# Mutating an antibody Fv against a DUF995 domain-containing protein

The surface covered by this antibody Fv consists of β-strands with exposed hydrophobic side chains, bordered by loops carrying acidic residues. It belongs to a DUF995 domain-containing protein from Paracoccaceae.

Target sequence: MRISFLAFLLTAATLAAAEETPVSTETFRAYAEGWTLYFEEDGEPFGAEAFRRDGTVTWKPEGGPCIDGVWGGDETGRICFLYPEAMACWRITRDGDGKIARMEDGSLEIRIVGRDRRPLVCGDEPAI

Starting design: VH: DVQLQESGPSLVKPSQTLSLTCSVTGDPFFGGALSWIRKFPGNRLEYMGYVFYNGRTYYNPSLKSRISITRDTSKNQYYLDLNSVTTEDTATYYCANPLLEYWGQGTLVTVSA VL: DIVLTQSPATLSVTPGNSVSLSCRASQSVRRSLHWYQQKSHESPRLLIKYASSLESGIPSRFRGRGRGTRFRLSINSVETEDFGMYFCQQNKRFPFTFGGGTKLEIK

The predicted pose of the binder on its target:
């Protein structure tokens, strides 16, 4: 009696890339202010950022300590973050119900995978 | 439009404090934050430090005990004090936004007896 | 501190020819390397951000490339207004630092 194993070779449907649309600074501000945003890189937790209405932020990288900063955007939709010892600028696009942030030089792409109103927990950061 | 302009004395004696003002008009990136940079004779640029949005300061270690950056956000003015200057502090001084996209015109400060 | 080493220190060129300027970082800055032009009696002018992104209003004859520790600025068909100083600058790690500059001058 022959046994066929070809059933496990079914192709997974690859979703064609949905058309992305740019997110303006004004639209991003309305989305982010008063929220904690959660980010993934390639499906792995990347970190979370709490946005306050005065333009200040707190960044908690996955597995790391909280870092306070400030953000802003310009009329072209460039979104920049300033931390004590680092800065980064990003472009945001909408991809379906999600959002993609790409570092302006194209070297890093992360996804905004959710948001909530909960404050970041900073007192139990990993030791060294 | 964004405009930054340095002002202050062009001549300072050794051991004195060099004091400069940066006046900002328009809406620069990261309101409430500003950087100071200087260019020495011979075209060497040095990032001196900046004041952060919350008023905290971050200084180049090369200057740490001599430099003070302060601000008056109601006037949109930022201040540089450099203590105990020597002739080696002769330079053109610039203010700029934290991203270094908008620069003042620069002001030459000569330290000479 | 991250040291940026620019070469050559001086580059003489006849207008219409093309040139390439080098910047080397003492440790990786990934793509957080920016290029500035400064002419006599002027403030620095941002040309290229993040190694390769041309700033608005900058002529397309300017081109940046590189990542990590090795970067180049190219100027295709140099024009007379291009003469002056060129600086690389990193903002990956504080304190932010500049290269020593390359002077572009008429041959």
């Amino acid at each position: 009696m022959r046994i066929s194993f070809l059933a496990f070779l079914l192709t997974a449907a690859t979703l064609a890339a949905a058309e992305e649309t740019p997110v303006s600074t004004e639209t991003f501000r309305a989305y982010a202010e008063g929220w904690t945003l959660y980010f993934e890189e390639d499906g792995e937790p990347f970190g979370a950022e709490a946005f306050r209405r005065d333009g200040t932020v707190t960044w908690k990288p996955e597995g790391g300590p909280c870092i306070d900063g400030v953000w802003g955007g310009d009329e072209t939709g460039r979104i920049c973050f300033l931390y004590p010892e680092a800065m980064a600028c990003w472009r945001i696009t909408r991809d379906g119900d999600g959002k993609i942030a790409r570092m302006e030089d194209g070297s890093l792409e992360i996804r905004i995978v959710g948001r909530d109103r909960r404050p970041l927990v900073c007192g139990d950061e990993p030791a060294i | 439009d964004v405009q930054l302009q340095e002002s202050g004395p062009s001549l300072v004696k050794p051991s004195q404090t060099l004091s400069l003002t940066c006046s900002v008009t328009g809406d620069p990136f990261f309101g409430g934050a500003l950087s100071w940079i200087r260019k020495f004779p011979g075209n060497r640029l040095e990032y001196m430090g900046y004041v952060f949005y919350n008023g905290r300061t971050y200084y180049n270690p090369s200057l740490k005990s001599r430099i003070s950056i302060t601000r008056d956000t109601s006037k949109n003015q930022y201040y540089l004090d450099l203590n105990s200057v020597t002739t080696e502090d002769t330079a053109t001084y610039y203010c700029a936004n934290p991203l270094l996209e908008y620069w003042g015109q620069g002001t030459l400060v000569t330290v000479s007896a | 501190d991250i040291v940026l080493t620019q070469s050559p220190a001086t580059l003489s060129v006849t207008p219409g020819n093309s040139v390439s300027l080098s910047c080397r970082a003492s440790q990786s800055v990934r793509r957080s390397l920016h290029w500035y032009q400064q002419k006599s009696h002027e403030s620095p002018r941002l040309l290229i951000k993040y190694a390769s992104s041309l700033e608005s209003g900058i002529p397309s004859r300017f081109r940046g490339r590189g990542r990590g520790t090795r970067f180049r600025l190219s100027i295709n068909s140099v024009e007379t207004e291009d003469f002056g100083m060129y600086f690389c600058q990193q903002n990956k790690r504080f304190p932010f630092t500049f290269g020593g500059g390359t002077k572009l001058e008429i041959k």

The structures and effects on binding described here are a computational model's estimates, presumably sensible but never measured. HC and LC denote the binder's heavy and light chains, and numbering runs sequentially along each chain, without an antibody scheme. Each candidate derives from the best design so far, the parent, and is compared with it.

## 1. LC R30Y/R31E

The CDR-L1 mutations LC R30Y/R31E are expected to enhance affinity, and both carry forward. LC R30 has no stable partner, whereas tyrosine rests against target D105 and S107. LC E31 keeps the arginine's contact with target D105, now hydrogen bonding backbone to backbone. LC S32 also gains a hydrogen bond to that aspartate, and LC R67 to the backbone of target G106. Better seating on this loop may matter more than positive charge, though neither mutation is tested alone.

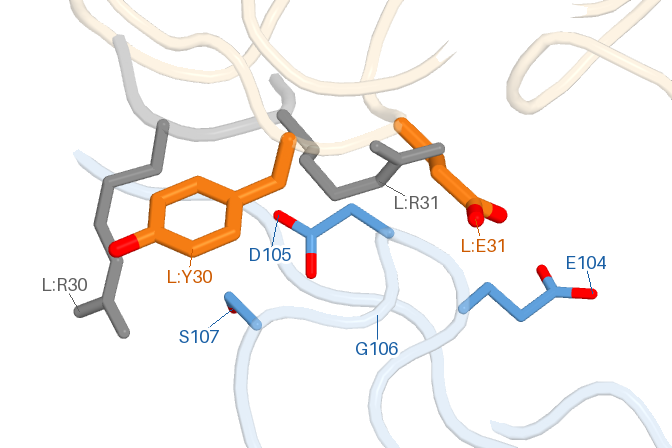
LC R30Y/R31E beside target E104, D105, G106 and S107, with old side chains gray, new ones orange and target residues blue. Throughout, dashed lines are the polar contacts of just the one model drawn; the discussion ignores those that don't recur across predictions.

## 2. HC Y50D/Y53F/P98S

HC Y50D/Y53F/P98S is expected to reduce affinity, so the parent stays. In CDR-H2, HC Y50 touches target L82 and hydrogen bonds to the backbone of target Y83 and P84; the shorter aspartate does neither. HC residue 53 moves from target T56, G69 and V70 to D54 and G55, while HC S98 in CDR-H3 gives up proline's contact with target L82. The pose shifts, perhaps because small polar residues cover that leucine poorly.

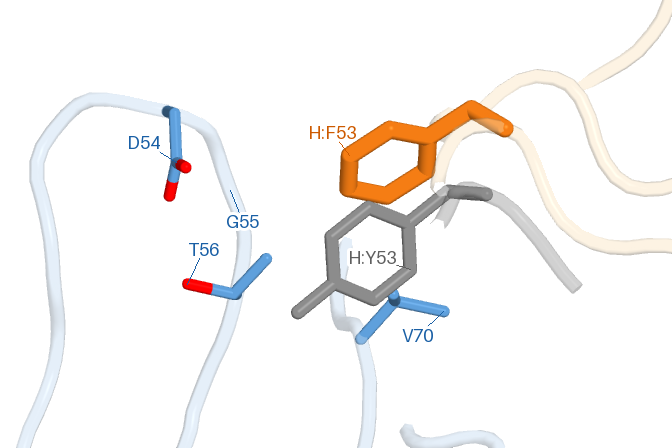
HC Y53F near target D54, G55, T56 and V70, with the old binder laid onto the new pose.

## 3. HC F30W and LC S32D

Pairing HC F30W with LC S32D is expected to reduce affinity sharply, and the pair is dropped. In CDR-H1, HC F30 lies across target V70, W71, C80, F81 and L82, but the bulkier tryptophan loses V70 and W71. LC D32 replaces a hydrogen bond to target D105 with a nearby like charge. Poorer fit and repulsion could both contribute.

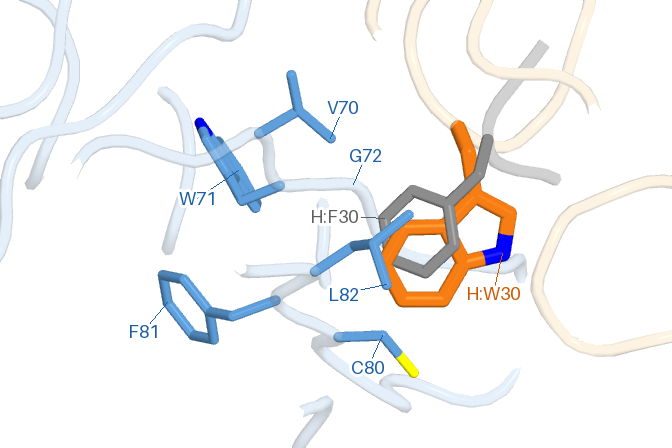
HC F30W with target V70, W71, G72, C80, F81 and L82.

## 4. HC F52L

On its own, HC F52L in CDR-H2 is expected to enhance affinity, making this candidate the parent. Leucine retains target G69 and L82 and exchanges Y83 and P84 for V70. Nearby, HC Y53 loosens from target G69 and V70, while HC R56 gains a salt bridge to target D68. The smaller hydrophobic side chain may let the loop settle more favorably on the strands.

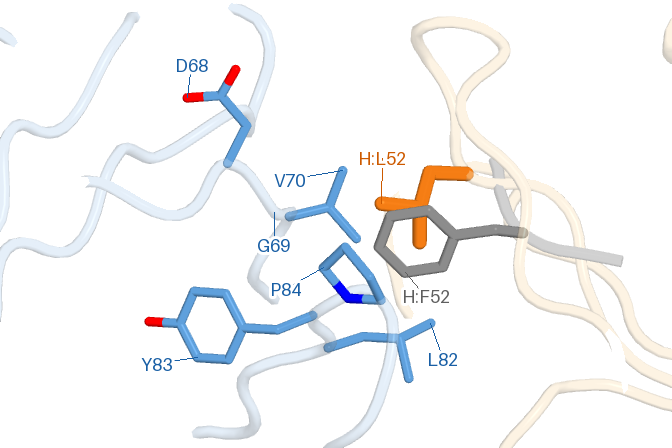
HC F52L among target D68, G69, V70, L82, Y83 and P84.

## 5. HC F29I

HC F29I in CDR-H1 is expected to reduce affinity and is set aside. Phenylalanine lies over target G72, G73, D74 and C80, whereas isoleucine only grazes the area. Glycines leave the backbone exposed, and in this parent a flat ring probably covers it better than a branched chain.

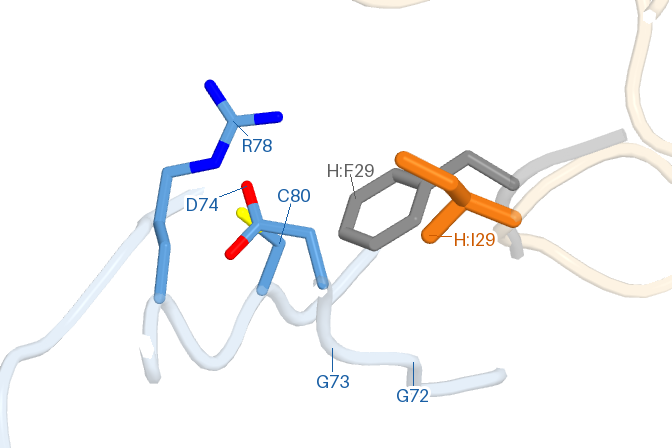
HC F29I near target G72, G73, D74, R78 and C80.

## 6. HC F29H

With HC F29H, the change is expected to reduce affinity, leaving the parent in place. Histidine holds no persistent contact where phenylalanine covers target G72 to D74 and C80, although HC F30 now reaches target G72. A flat ring seems insufficient when it is smaller and more polar.

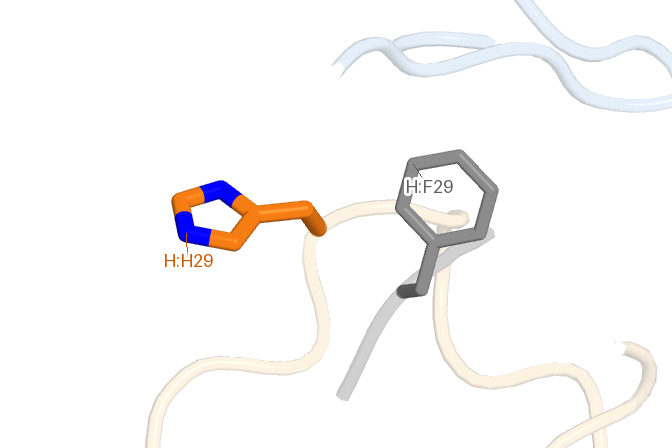
HC F29H, with the old binder laid onto the new pose and no target residue close enough to draw.

## 7. HC L52V and LC Y30Q

Together, HC L52V and LC Y30Q are expected to reduce affinity greatly, and neither is kept. Valine retains target V70 but loses G69 and L82; glutamine retains target S107 but loses D105. HC F29 also slips off target G73 and D74. Valine may be too short, and glutamine may lack the breadth of a ring, but their effects cannot be separated.

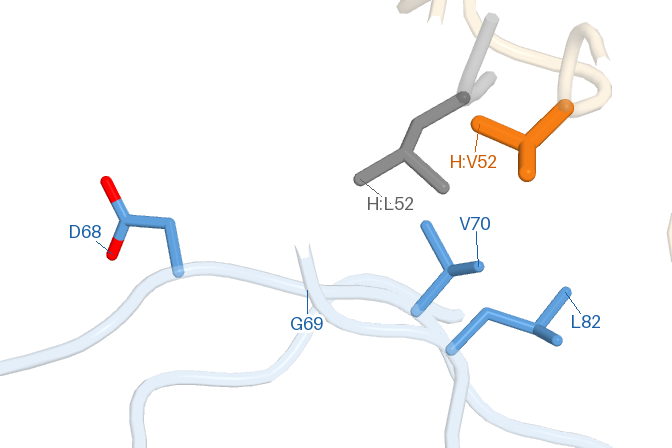
HC L52V with target D68, G69, V70 and L82.

## 8. HC R56L and LC S32R/K92H

Combining HC R56L with LC S32R/K92H is expected to reduce affinity substantially, so the parent stands. HC L56 loses the salt bridge to target D68. In CDR-L3, LC H92 loses lysine's salt bridge to target D105 and hydrogen bond to S107. LC R32 bonds to the backbone of target M87 in place of serine's partner, D105. Stripping partners from both aspartates is a plausible cause.

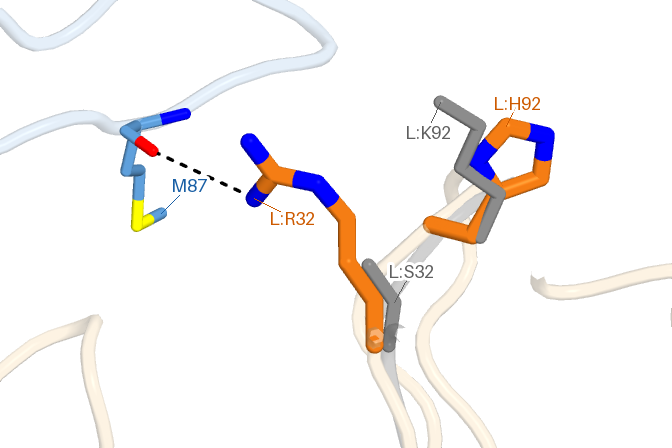
LC S32R/K92H and target M87, with the old binder laid onto the new pose.

## 9. HC N54H and LC E31Y/F96R

HC N54H with LC E31Y/F96R is expected to reduce affinity markedly and is discarded. HC residue 54 stays peripheral, LC Y31 preserves the backbone bond to target D105, and LC R96 in CDR-L3 still meets target M87. LC S32 loses its hydrogen bond to target D105, but the contacts hardly explain so large a decline. Placing a charge against methionine may add a cost.

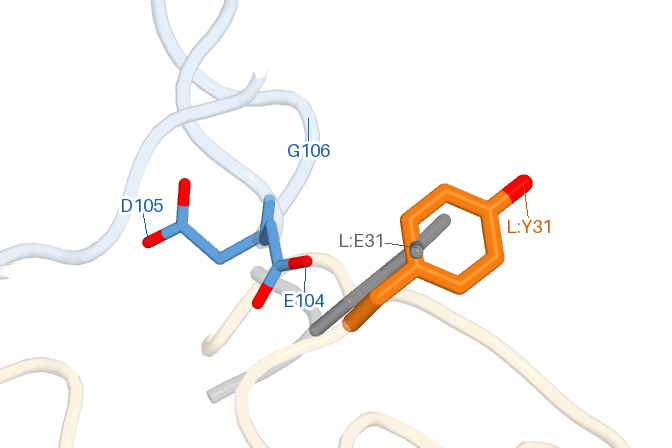
LC E31Y beside target E104, D105 and G106.

## 10. HC Y53R/E101V and LC E31D

Introducing HC Y53R/E101V and LC E31D is expected to reduce affinity steeply, and the parent is retained. HC R53, like tyrosine, only skims the target, and LC D31 keeps glutamate's contacts with target D105. The clearest loss is the salt bridge from HC E101 in CDR-H3 to target R78. Framework LC K49 now presses against that arginine, possibly leaving repulsion uncompensated.

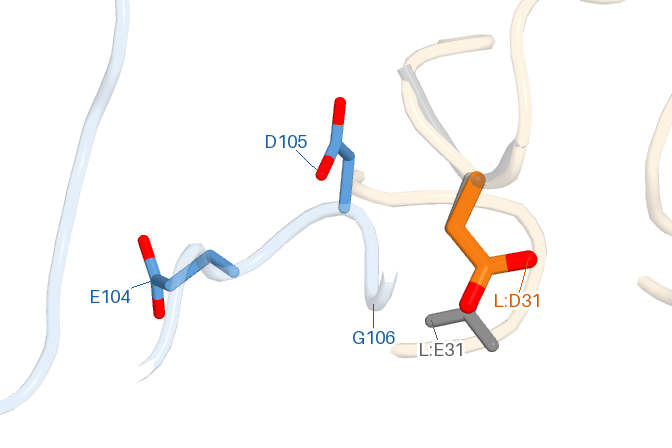
LC E31D beside target E104, D105 and G106.

## 11. HC P98D/L99F and LC F96W

HC P98D/L99F plus LC F96W is expected to reduce affinity strongly and goes no further. HC F99 adds target L82 to leucine's contacts with C80, M87 and C89, and LC W96 adds target A86 to M87. However, HC D98 only brushes target L82, HC F30 loses it, and HC F29 leaves target G73 and D74. Added bulk and charge may unsettle the neighboring hydrophobic contacts.

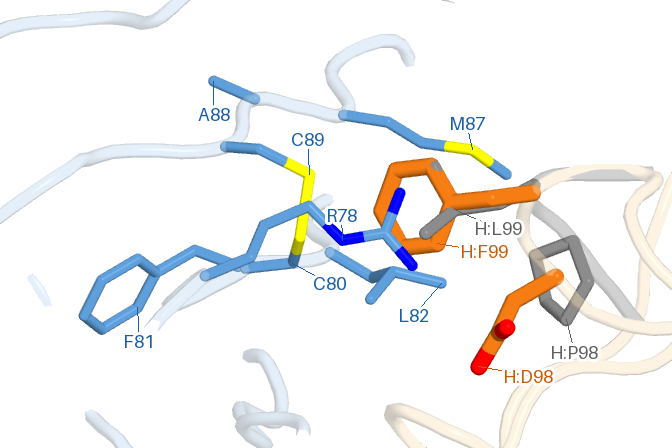
HC P98D/L99F with target residues including C80, L82, M87 and C89.

## 12. HC F29I/Y53K/Y58A

HC F29I/Y53K/Y58A is expected to enhance affinity greatly, and all three mutations enter the parent. Where tyrosine makes only glancing contact, HC K53 hydrogen bonds to the backbone of target D54 and lies against V70. HC A58 keeps tyrosine's contacts with target P84 and E85, and HC Y50 gains a bond to the backbone of target E85. HC I29 gives up the ring's contacts, merely grazing target G72. Since that mutation is unfavorable alone, the gain probably comes from CDR-H2, although no candidate isolates its source.

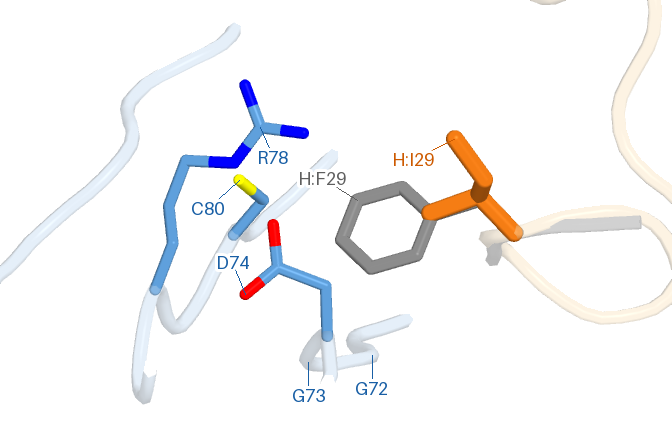
HC F29I with target G72, G73, D74, R78 and C80.

## 13. LC N91I

In CDR-L3, LC N91I is expected to reduce affinity and is not adopted. Both side chains scarcely reach target M87, so local contacts offer no explanation. The effect may be indirect: HC Y50 loses its bond to target E85, and HC L99 loses contact with target C80.

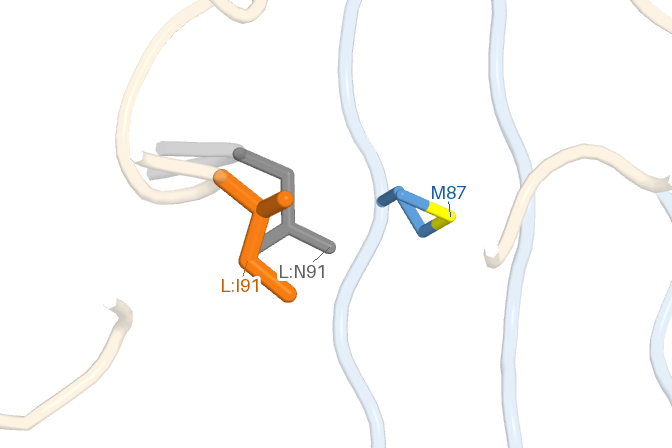
LC N91I near target M87.

## 14. HC R56K and LC S32H/F96Y

HC R56K alongside LC S32H/F96Y is expected to reduce affinity considerably, leaving the parent unchanged. HC R56 lies against target D68, P84 and I128; lysine keeps the charge but loses close contact and the salt bridge to D68. LC H32 forfeits serine's hydrogen bond to target D105, which also loses LC Y30 and now lies near the like charge of LC E31. LC Y96 still contacts target M87. Weaker engagement of the aspartates is again a likely contributor.

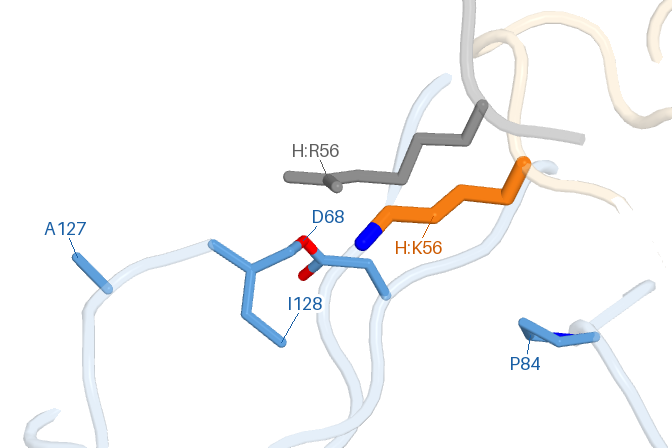
HC R56K with target D68, P84, A127 and I128.

## The resulting design and what the predictions favor

Candidate 12 is the best overall, with predicted affinity far above that of the starting design. It carries HC F29I/F52L/Y53K/Y58A and LC R30Y/R31E.

Final design: VH: DVQLQESGPSLVKPSQTLSLTCSVTGDPIFGGALSWIRKFPGNRLEYMGYVLKNGRTAYNPSLKSRISITRDTSKNQYYLDLNSVTTEDTATYYCANPLLEYWGQGTLVTVSA VL: DIVLTQSPATLSVTPGNSVSLSCRASQSVYESLHWYQQKSHESPRLLIKYASSLESGIPSRFRGRGRGTRFRLSINSVETEDFGMYFCQQNKRFPFTFGGGTKLEIK

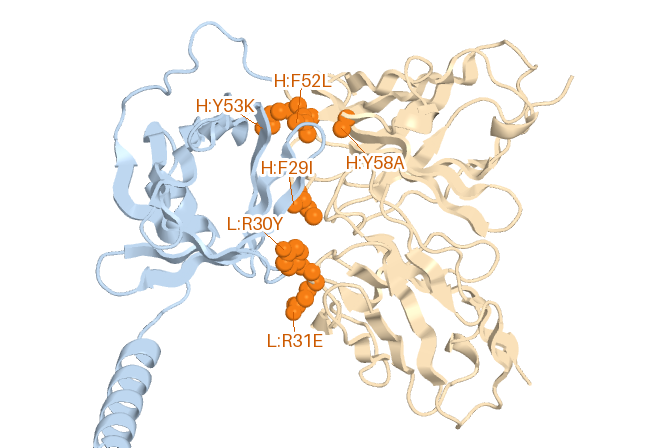
The final complex, with the target pale blue, the binder pale orange and side chains that differ from the start as orange spheres.

The predictions favor a closely fitted hydrophobic center. HC F30, L52, P98 and L99, with LC F96, cover target V70, C80, L82, M87 and C89, while HC Y50 offers both a ring and hydrogen bonding to the adjoining backbone. Leucine at HC 52 is the only improvement isolated by a single mutation. At HC 29, phenylalanine is preferred in direct comparisons, although isoleucine is tolerated alongside HC K53 and A58.

Around this center, the predictions favor precisely placed polar partners: HC R56 for target D68, HC E101 for target R78, HC K53 for the backbone of target D54, and LC S32 and K92 for target D105, with the ring of LC Y30 alongside. They disfavor isoleucine at LC 91 and, on the evidence of combined mutations only, extra bulk or charge in the center, large or acidic residues at LC 32, and the loss of salt bridges.